A tryptophan sits among leucines and alanines on a helical patch of the target, a CRISPR type III-associated protein domain-containing protein from Selenomonadaceae. Nearby loops carry aromatic and charged side chains. All structures here are computed, and every change in binding is a model's prediction rather than a measurement.

Target: MKLNFSVEVLSPIHLGSGQADVNVDAEVIHDAYGMPYFPARRLKGLLYESAVEVCEMGQLSKITALTNMPLDGLFHHEENESHVQLIVPNLYLHDKAGYPALQTAWKALQAKYKEFLQPADVLQQYTSLRYQTKLENGVAFKGSLHNMRVVKAGVKFSGVIGLEGEEAEKYLVLLAAACCNLRTAGLKRNRGFGRIRCDFQEAGNEKRTARSILKEVQAG

Starting minibinder, 85 residues: MLSDEDFERFIELASEELSDSQIEFLRENYEELKKMTIKELFARLKYLAQSGDPEISDMGHILFRIFIKILAGSKGSFSDDFREN

Here is the predicted structure of the unmutated complex.
């Protein structure tokens, strides 16, 4: 089955590239045209961590539907031990006309106005810089001023998650719970940064959302 | 240069998002901005966005975003990126 998946940024988020740039000490992941995106590996890792949490809560609350779920079957793709495959894509900027149309529009503008519209200018439409003094081992000094790029609140990423195999319906409940429980990303310390809202809906069945699936499990 | 129609739309969209003080800047500079070429507008709006004054830099980013939307000429391809800011 295919799931239309979305991540909405509720507070500024650092989706770090692990690289610095000329004027930025900690850069965010973006494509060659300057558009930020949510990397597949990072999203899959966050969903796995969230799934671990909800399974632990299920055991503590004795929720049978979430107890003893074999997480490795969904996230590690061992052949013969799993009748399900989870395919997590990169999530790209959401647009009503679709991401390909958005991408084409940015490319056309950059081609037409090359001298004045560079990838950095595009990135600045979706991001801002934050400045902080770094504390290391309880020592602060003024020469340690750092900047960090963050994706703005209000930015939305979307893509299509694949959930395939004979047990797809069984693992859909776990994925829905993990999706609803995933509320932060990017920053290791939660200081009001990195709040997100995740949701999905089944392609071709818009009423079947992560929240509606979770609501059915709780009712019964 | 933006056409008169495109420039009017740029001002209209900007007025919906700007603060009162930022709108006053727009009024004071209306005739100057209207006469600028597209290259001059890019340069001016990027300069404003790089201001050390948070009020001016915020205005610069808002105006630059709206300017891009006008240049694109498509409501579908940028509608979600620029509406909820």
């Amino acid at each position: 089955m295919k799931l239309n998946f979305s991540v909405e940024v509720l507070s500024p988020i650092h989706l770090g590239s692990g690289q610095a740039d000329v004027n930025v000490d900690a850069e965010v992941i973006h494509d060659a045209y300057g558009m930020p995106y949510f990397p597949a590996r990072r999203l899959k890792g966050l969903l796995y961590e969230s799934a671990v949490e909800v399974c632990e809560m299920g055991q503590l609350s004795k929720i049978t539907a979430l107890t003893n779920m074999p997480l490795d079957g969904l996230f590690h793709h061992e052949e013969n031990e799993s009748h399900v495959q989870l395919i997590v894509p990169n999530l790209y900027l959401h647009d009503k006309a679709g991401y390909p149309a958005l991408q084409t529009a940015w490319k056309a503008l950059q081609a037409k106005y090359k001298e004045f519209l560079q990838p950095a200018d595009v990135l600045q439409q979706y991001t801002s810089l934050r400045y902080q003094t770094k504390l290391e081992n309880g020592v602060a000094f003024k020469g340690s001023l750092h900047n960090m790029r963050v994706v703005k609140a209000g930015v939305k990423f979307s893509g299509v998650i694949g959930l395939e195999g004979e047990e797809a319906e069984k693992y859909l409940v776990l994925l829905a719970a993990a999706c609803c429980n995933l509320r932060t990303a990017g920053l290791k310390r939660n200081r009001g940064f990195g709040r997100i809202r995740c949701d999905f809906q089944e392609a071709g069945n818009e009423k079947r959302t992560a929240r509606s699936i979770l609501k059915e499990v709780q009712a019964g | 240069m933006l056409s008169d129609e495109d420039f009017e739309r740029f001002i209209e969209l900007a007025s919906e998002e700007l603060s009162d003080s930022q709108i006053e800047f727009l009024r004071e500079n209306y005739e100057e901005l209207k006469k600028m070429t597209i290259k001059e507008l890019f340069a001016r709006l990027k300069y404003l966005a790089q201001s050390g004054d948070p009020e001016i830099s915020d205005m610069g980013h808002i105006l630059f975003r709206i300017f891009i939307k006008i240049l694109a000429g498509s409501k579908g391809s940028f509608s979600d990126d620029f509406r909820e800011n």

Below, residues numbered above 90 are the target's, and the rest are the binder's. Initially, the binder's third helix lays I38, K39 and F42 against Y113 and F116, while K46 hydrogen-bonds to the F116 backbone and pairs with D121. I68 in the fourth helix and F78 in the following loop meet the tryptophan, W106, and D80 in the fifth helix lies against D95 and K96.

The A72Y + S77P design is predicted to outperform the starting binder. A72 only grazes L109, whereas tyrosine rests on A105 and L109. In the loop, proline turns serine's glancing contacts into packing against L102 and A105. Both plausibly cover more nonpolar surface, and both are carried forward.

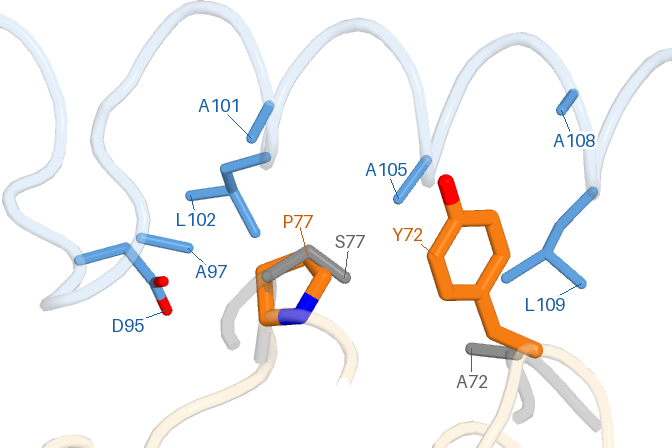
S77P and A72Y near A105 and L109, with old side chains gray, new ones orange and target residues blue. Only one of the repeated predictions is pictured each time, with dashes for its possible hydrogen bonds; the discussion ignores those that don't recur across predictions.

Introduced into the best design so far, F42L + K46R + Y72Q produces a predicted loss in binding. The pose shifts, and the smaller L42 no longer reaches L117. Arginine preserves the polar bonds of K46 but not its packing, while Q72 leaves A105 and sets an amide against nonpolar W106 and L109.

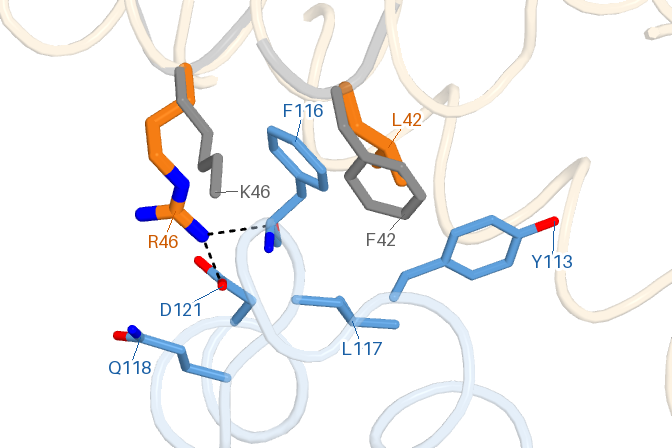
K46R and F42L near F116 and D121, with the old binder overlaid on the new pose.

The predicted verdict on F42W + F78I + E84K is far worse. W42 loses Y113, and I78 merely brushes a patch that phenylalanine covers from L102 to L109. Reversing the charge at 84 removes a salt bridge to R130, and the backbone bond from K46 also disappears.

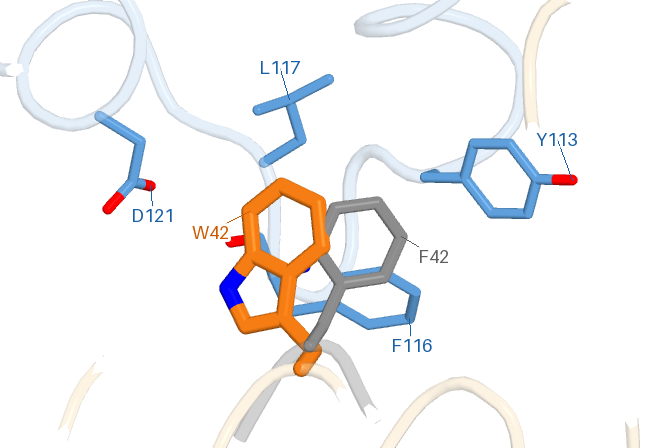
F42W beside Y113, F116 and L117.

Relative to the best design so far, K46L + H61R + P77L weakens the predicted association. Leucine cannot make lysine's polar bonds, and in a different pose L46 lies on W106 and L109 instead. Neither R61 nor L77 finds a steady partner.

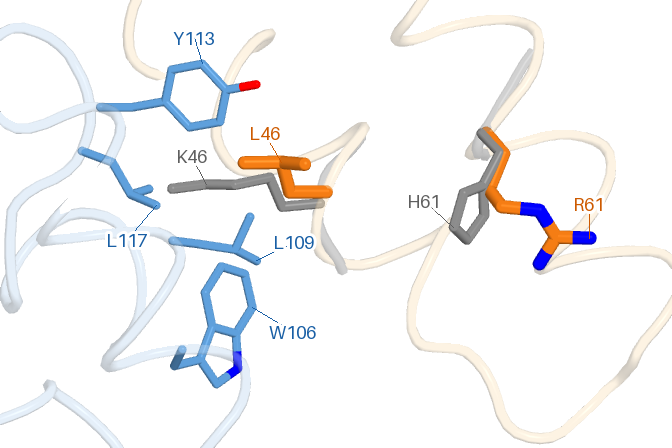
K46L and H61R with W106 and L109, the old binder overlaid on the new pose.

L71A + F82M is predicted to underperform by a wide margin. The fourth helix loses its L71 contact with Y113, and the fifth loses its F82 contact with Y126. The binder shifts, suggesting that these bulky side chains help to seat it.

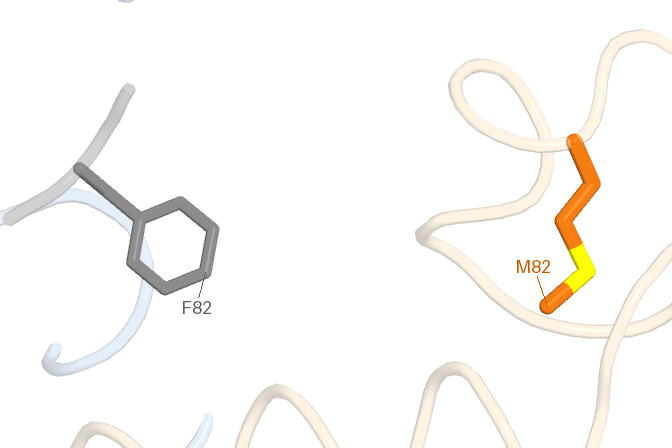
F82M, with the old binder overlaid on the new pose and no target residue close enough to draw.

Introducing F42V + K46Y + H61D produces a large loss in predicted binding. The model cannot place this binder confidently, so its new contacts are unknown. The mutations remove both the ring lying on Y113 and F116 and the charge facing D121, while H61 has little contact to lose.

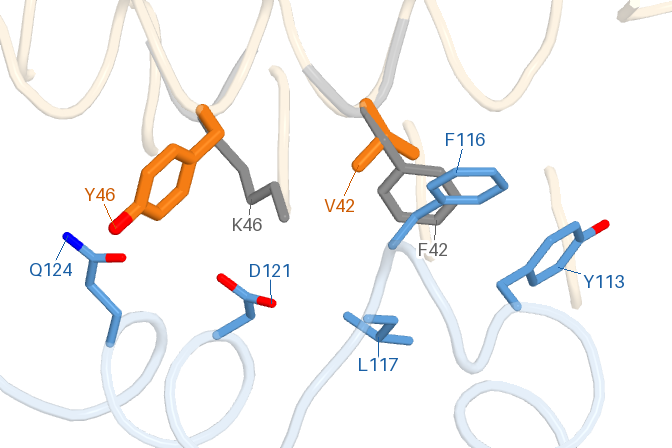
K46Y and F42V near F116 and D121, with the variant overlaid on the earlier pose.

In a word, the prediction for H61E + I66T + D81F is better. Aspartate 81 only skims G154, but phenylalanine settles against W106, Q125 and Y126. This added aromatic packing is the likeliest cause, although it is not tested alone: E61 remains peripheral, and position 66 has no steady contact before or after. All three mutations are kept.

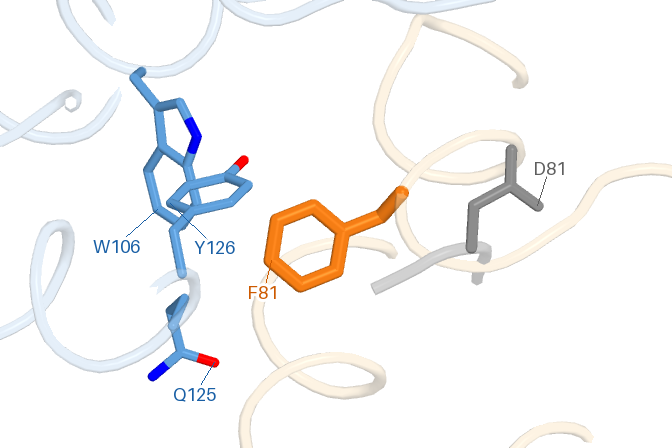
D81F beside W106, Q125 and Y126, with the old binder overlaid on the new pose.

K46E + F78P + E84D sharply weakens the predicted association and leaves the pose uncertain. Glutamate would face D121 with a like charge, and proline removes the ring covering L102, A105, W106 and L109. Position 84 has no steady partner by this stage.

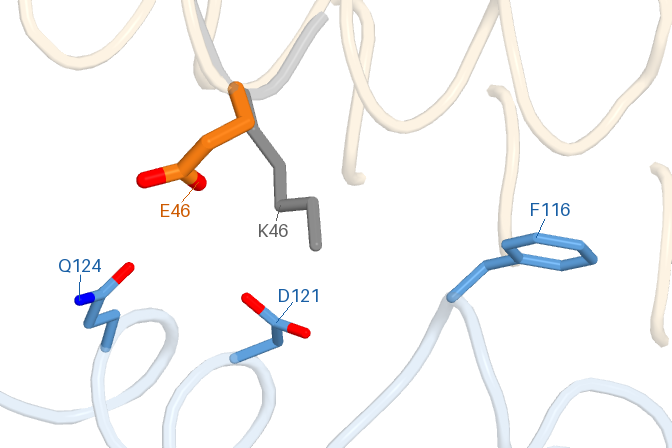
K46E near F116 and D121, with the variant overlaid on the earlier pose.

The F64K + F78E + E84N design is predicted to outperform the best design so far. Position 64 trades packing on Q125 for a salt bridge to D121 and a hydrogen bond to the F116 backbone, taking over from K46, which now rests on F116. In the shifted pose, E78 leaves the nonpolar patch and pairs with K96, while N84 stays free. Complementary charges appear to repay the loss of two rings, and all three mutations are carried forward.

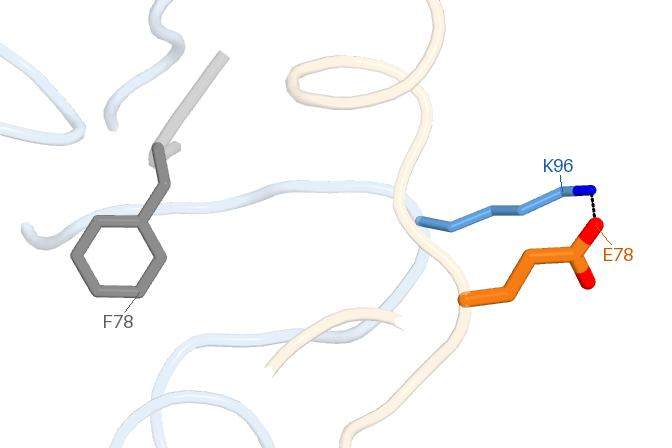
F78E beside K96, with the old binder overlaid on the new pose.

Introduced into this new best design, R65Q + I68D produces a steep predicted loss, with no reliable pose. I68 normally nestles among W106, L117, D121 and Q125, where a carboxylate would probably be costly to bury. R65 bonds to Q125 through its backbone, which glutamine could also do.

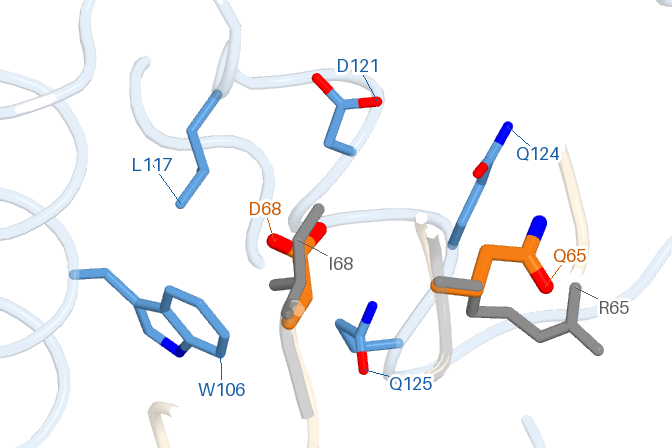
I68D and R65Q near W106, L117 and Q125, with the variant overlaid on the earlier pose.

R65L + F82W + R83W is, by prediction, far worse. L65 keeps the backbone bond to Q125, and W83 removes a like charge near K96 without finding a partner. W82, however, retains only Y126, whereas phenylalanine also meets W106 and Q125. The larger ring may fit poorly, and the K64 bond to F116 is lost too.

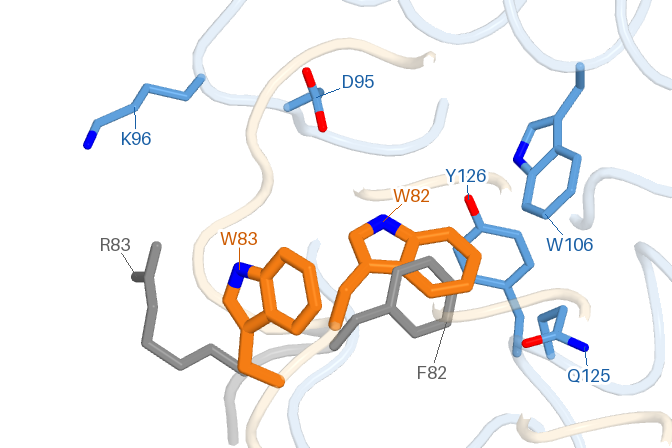
F82W and R83W near K96, W106 and Y126.

Relative to the best design so far, P77V + E78G + D80E weakens the predicted association. Valine keeps A101 but loses A97, and glycine forfeits the salt bridge to K96. E80 remains near the like charge of D95 while losing aspartate's backbone bond to it and its packing on K96.

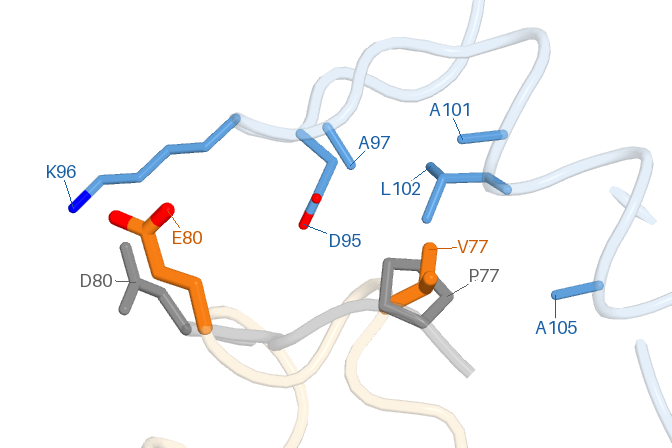
P77V and D80E near D95, K96 and A101.

The A43P + K64Y design is predicted to underperform. Proline still touches F116, although it may strain the third helix. Tyrosine hydrogen-bonds to D121 but lacks lysine's charge and its bond to the F116 backbone. K46 resumes pairing with D121, apparently without making up the difference.

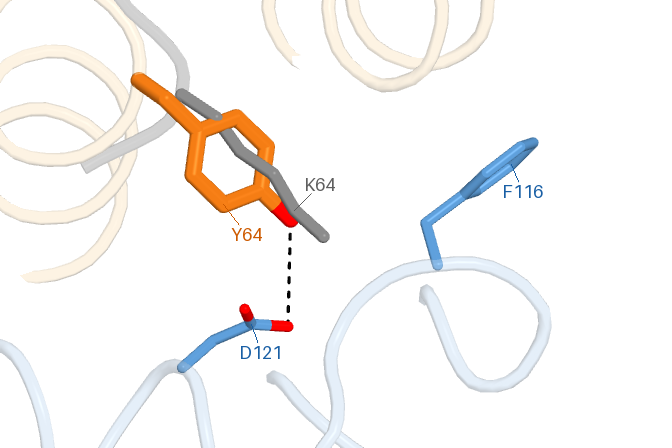
K64Y beside F116 and D121.

Introducing E61I + D80Q + F81K produces a loss in predicted binding. F81 now lies among Y126, K152, G154 and V155, and lysine holds none of them. Q80 drifts from D95 and K96, I61 makes no steady contact, and the neighboring E78 and S79 lose their polar bonds.

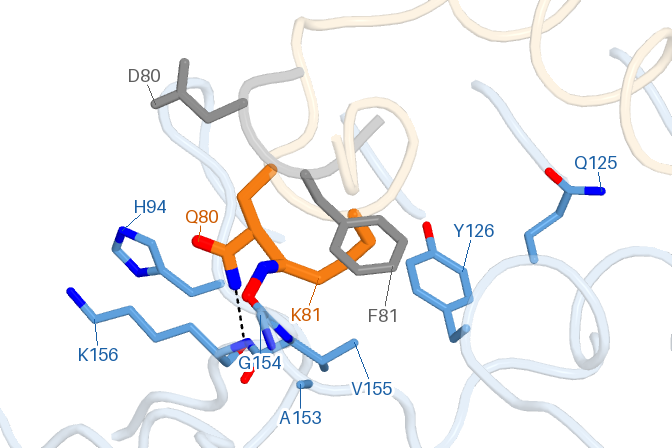
F81K and D80Q near H94, Y126 and V155.

For K69F + K75Q + S79N, the predicted verdict is far worse. Each new side chain keeps its predecessor's contact, with Q125, L109 and D95 respectively, so these positions do not explain the drop. Elsewhere, E78 lets go of K96 and K64 loses its bond to F116.

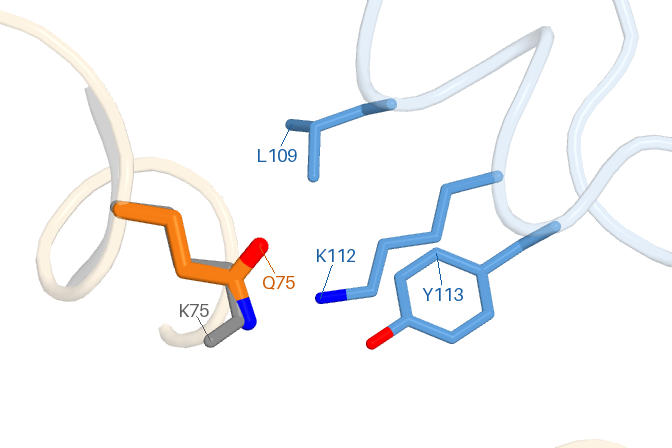
K75Q near L109, K112 and Y113.

K64Q + Y72M + S79K greatly weakens the predicted association. Methionine covers the same residues as Y72, but neutral Q64 abandons F116 and D121, and K79 loses serine's hydrogen bond to D95. Perhaps for lack of these anchors, the pose shifts and K39 and F42 slip off Y113.

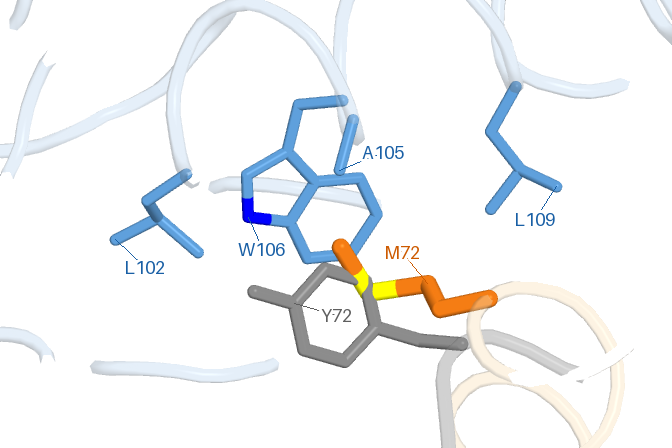
Y72M beside A105, W106 and L109.

The I38M + P77R + F81Q design is predicted to fall far short of the best design so far. M38 reaches F116 as well as Y113, but the polar R77 and Q81 keep none of the packing that proline and phenylalanine provide. Again the binder moves, and F42 leaves Y113.

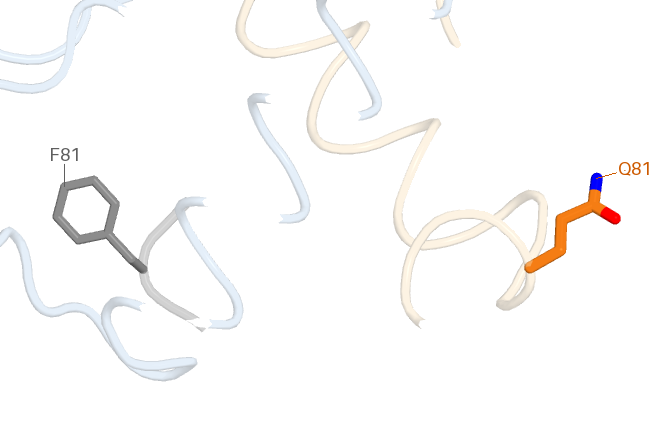
F81Q, with the old binder overlaid on the new pose and no target residue close enough to draw.

Introduced into the best design so far, I38L + D80E produces a predicted loss. E80 reproduces aspartate's contacts this time, and L38 adds F116. Yet K39 and F42 lose Y113, and A43 loses F116, so even conservative mutations seem able to unsettle the third helix.

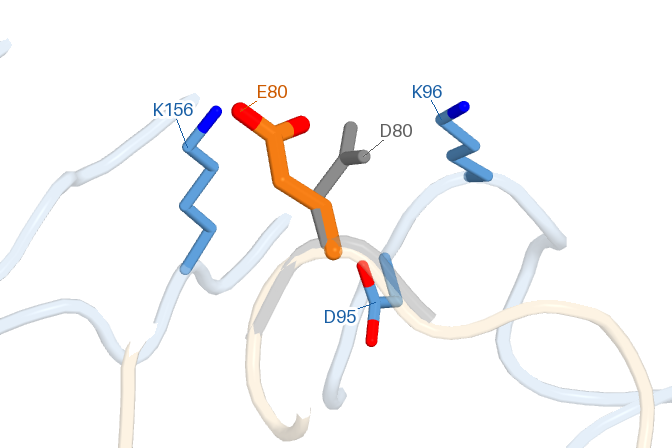
D80E near D95 and K96.

The best design overall combines A72Y + S77P, H61E + I66T + D81F and F64K + F78E + E84N. It has a confidently modelled interface and is predicted to bind far better than the start.

Final design: MLSDEDFERFIELASEELSDSQIEFLRENYEELKKMTIKELFARLKYLAQSGDPEISDMGEILKRTFIKILYGSKGPESDFFRNN

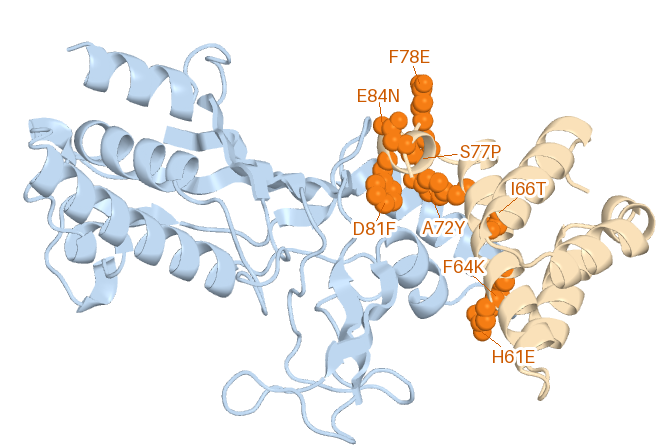
The final complex, with the target pale blue, the binder pale orange and mutated side chains as orange spheres.

For this target, the predictions favor nonpolar packing flanked by complementary charges. I68, L71 and Y72 cover the surface around W106 and L109, I38 and F42 hold the Y113 and F116 region, and P77 rests on A97 and A101. Phenylalanines at 81 and 82 suit the area around Y126. The polar anchors are a lysine facing D121 and the F116 backbone, at 64 in the best design, a glutamate at 78 facing K96, and S79 and D80 bonding to D95.

The predictions disfavor acids at 46 or 68, neutral replacements for K64, polar residues at 81, and smaller or larger substitutes for the rings at 42 and 82. Because the mutations come in groups, each of these single-position preferences remains an inference.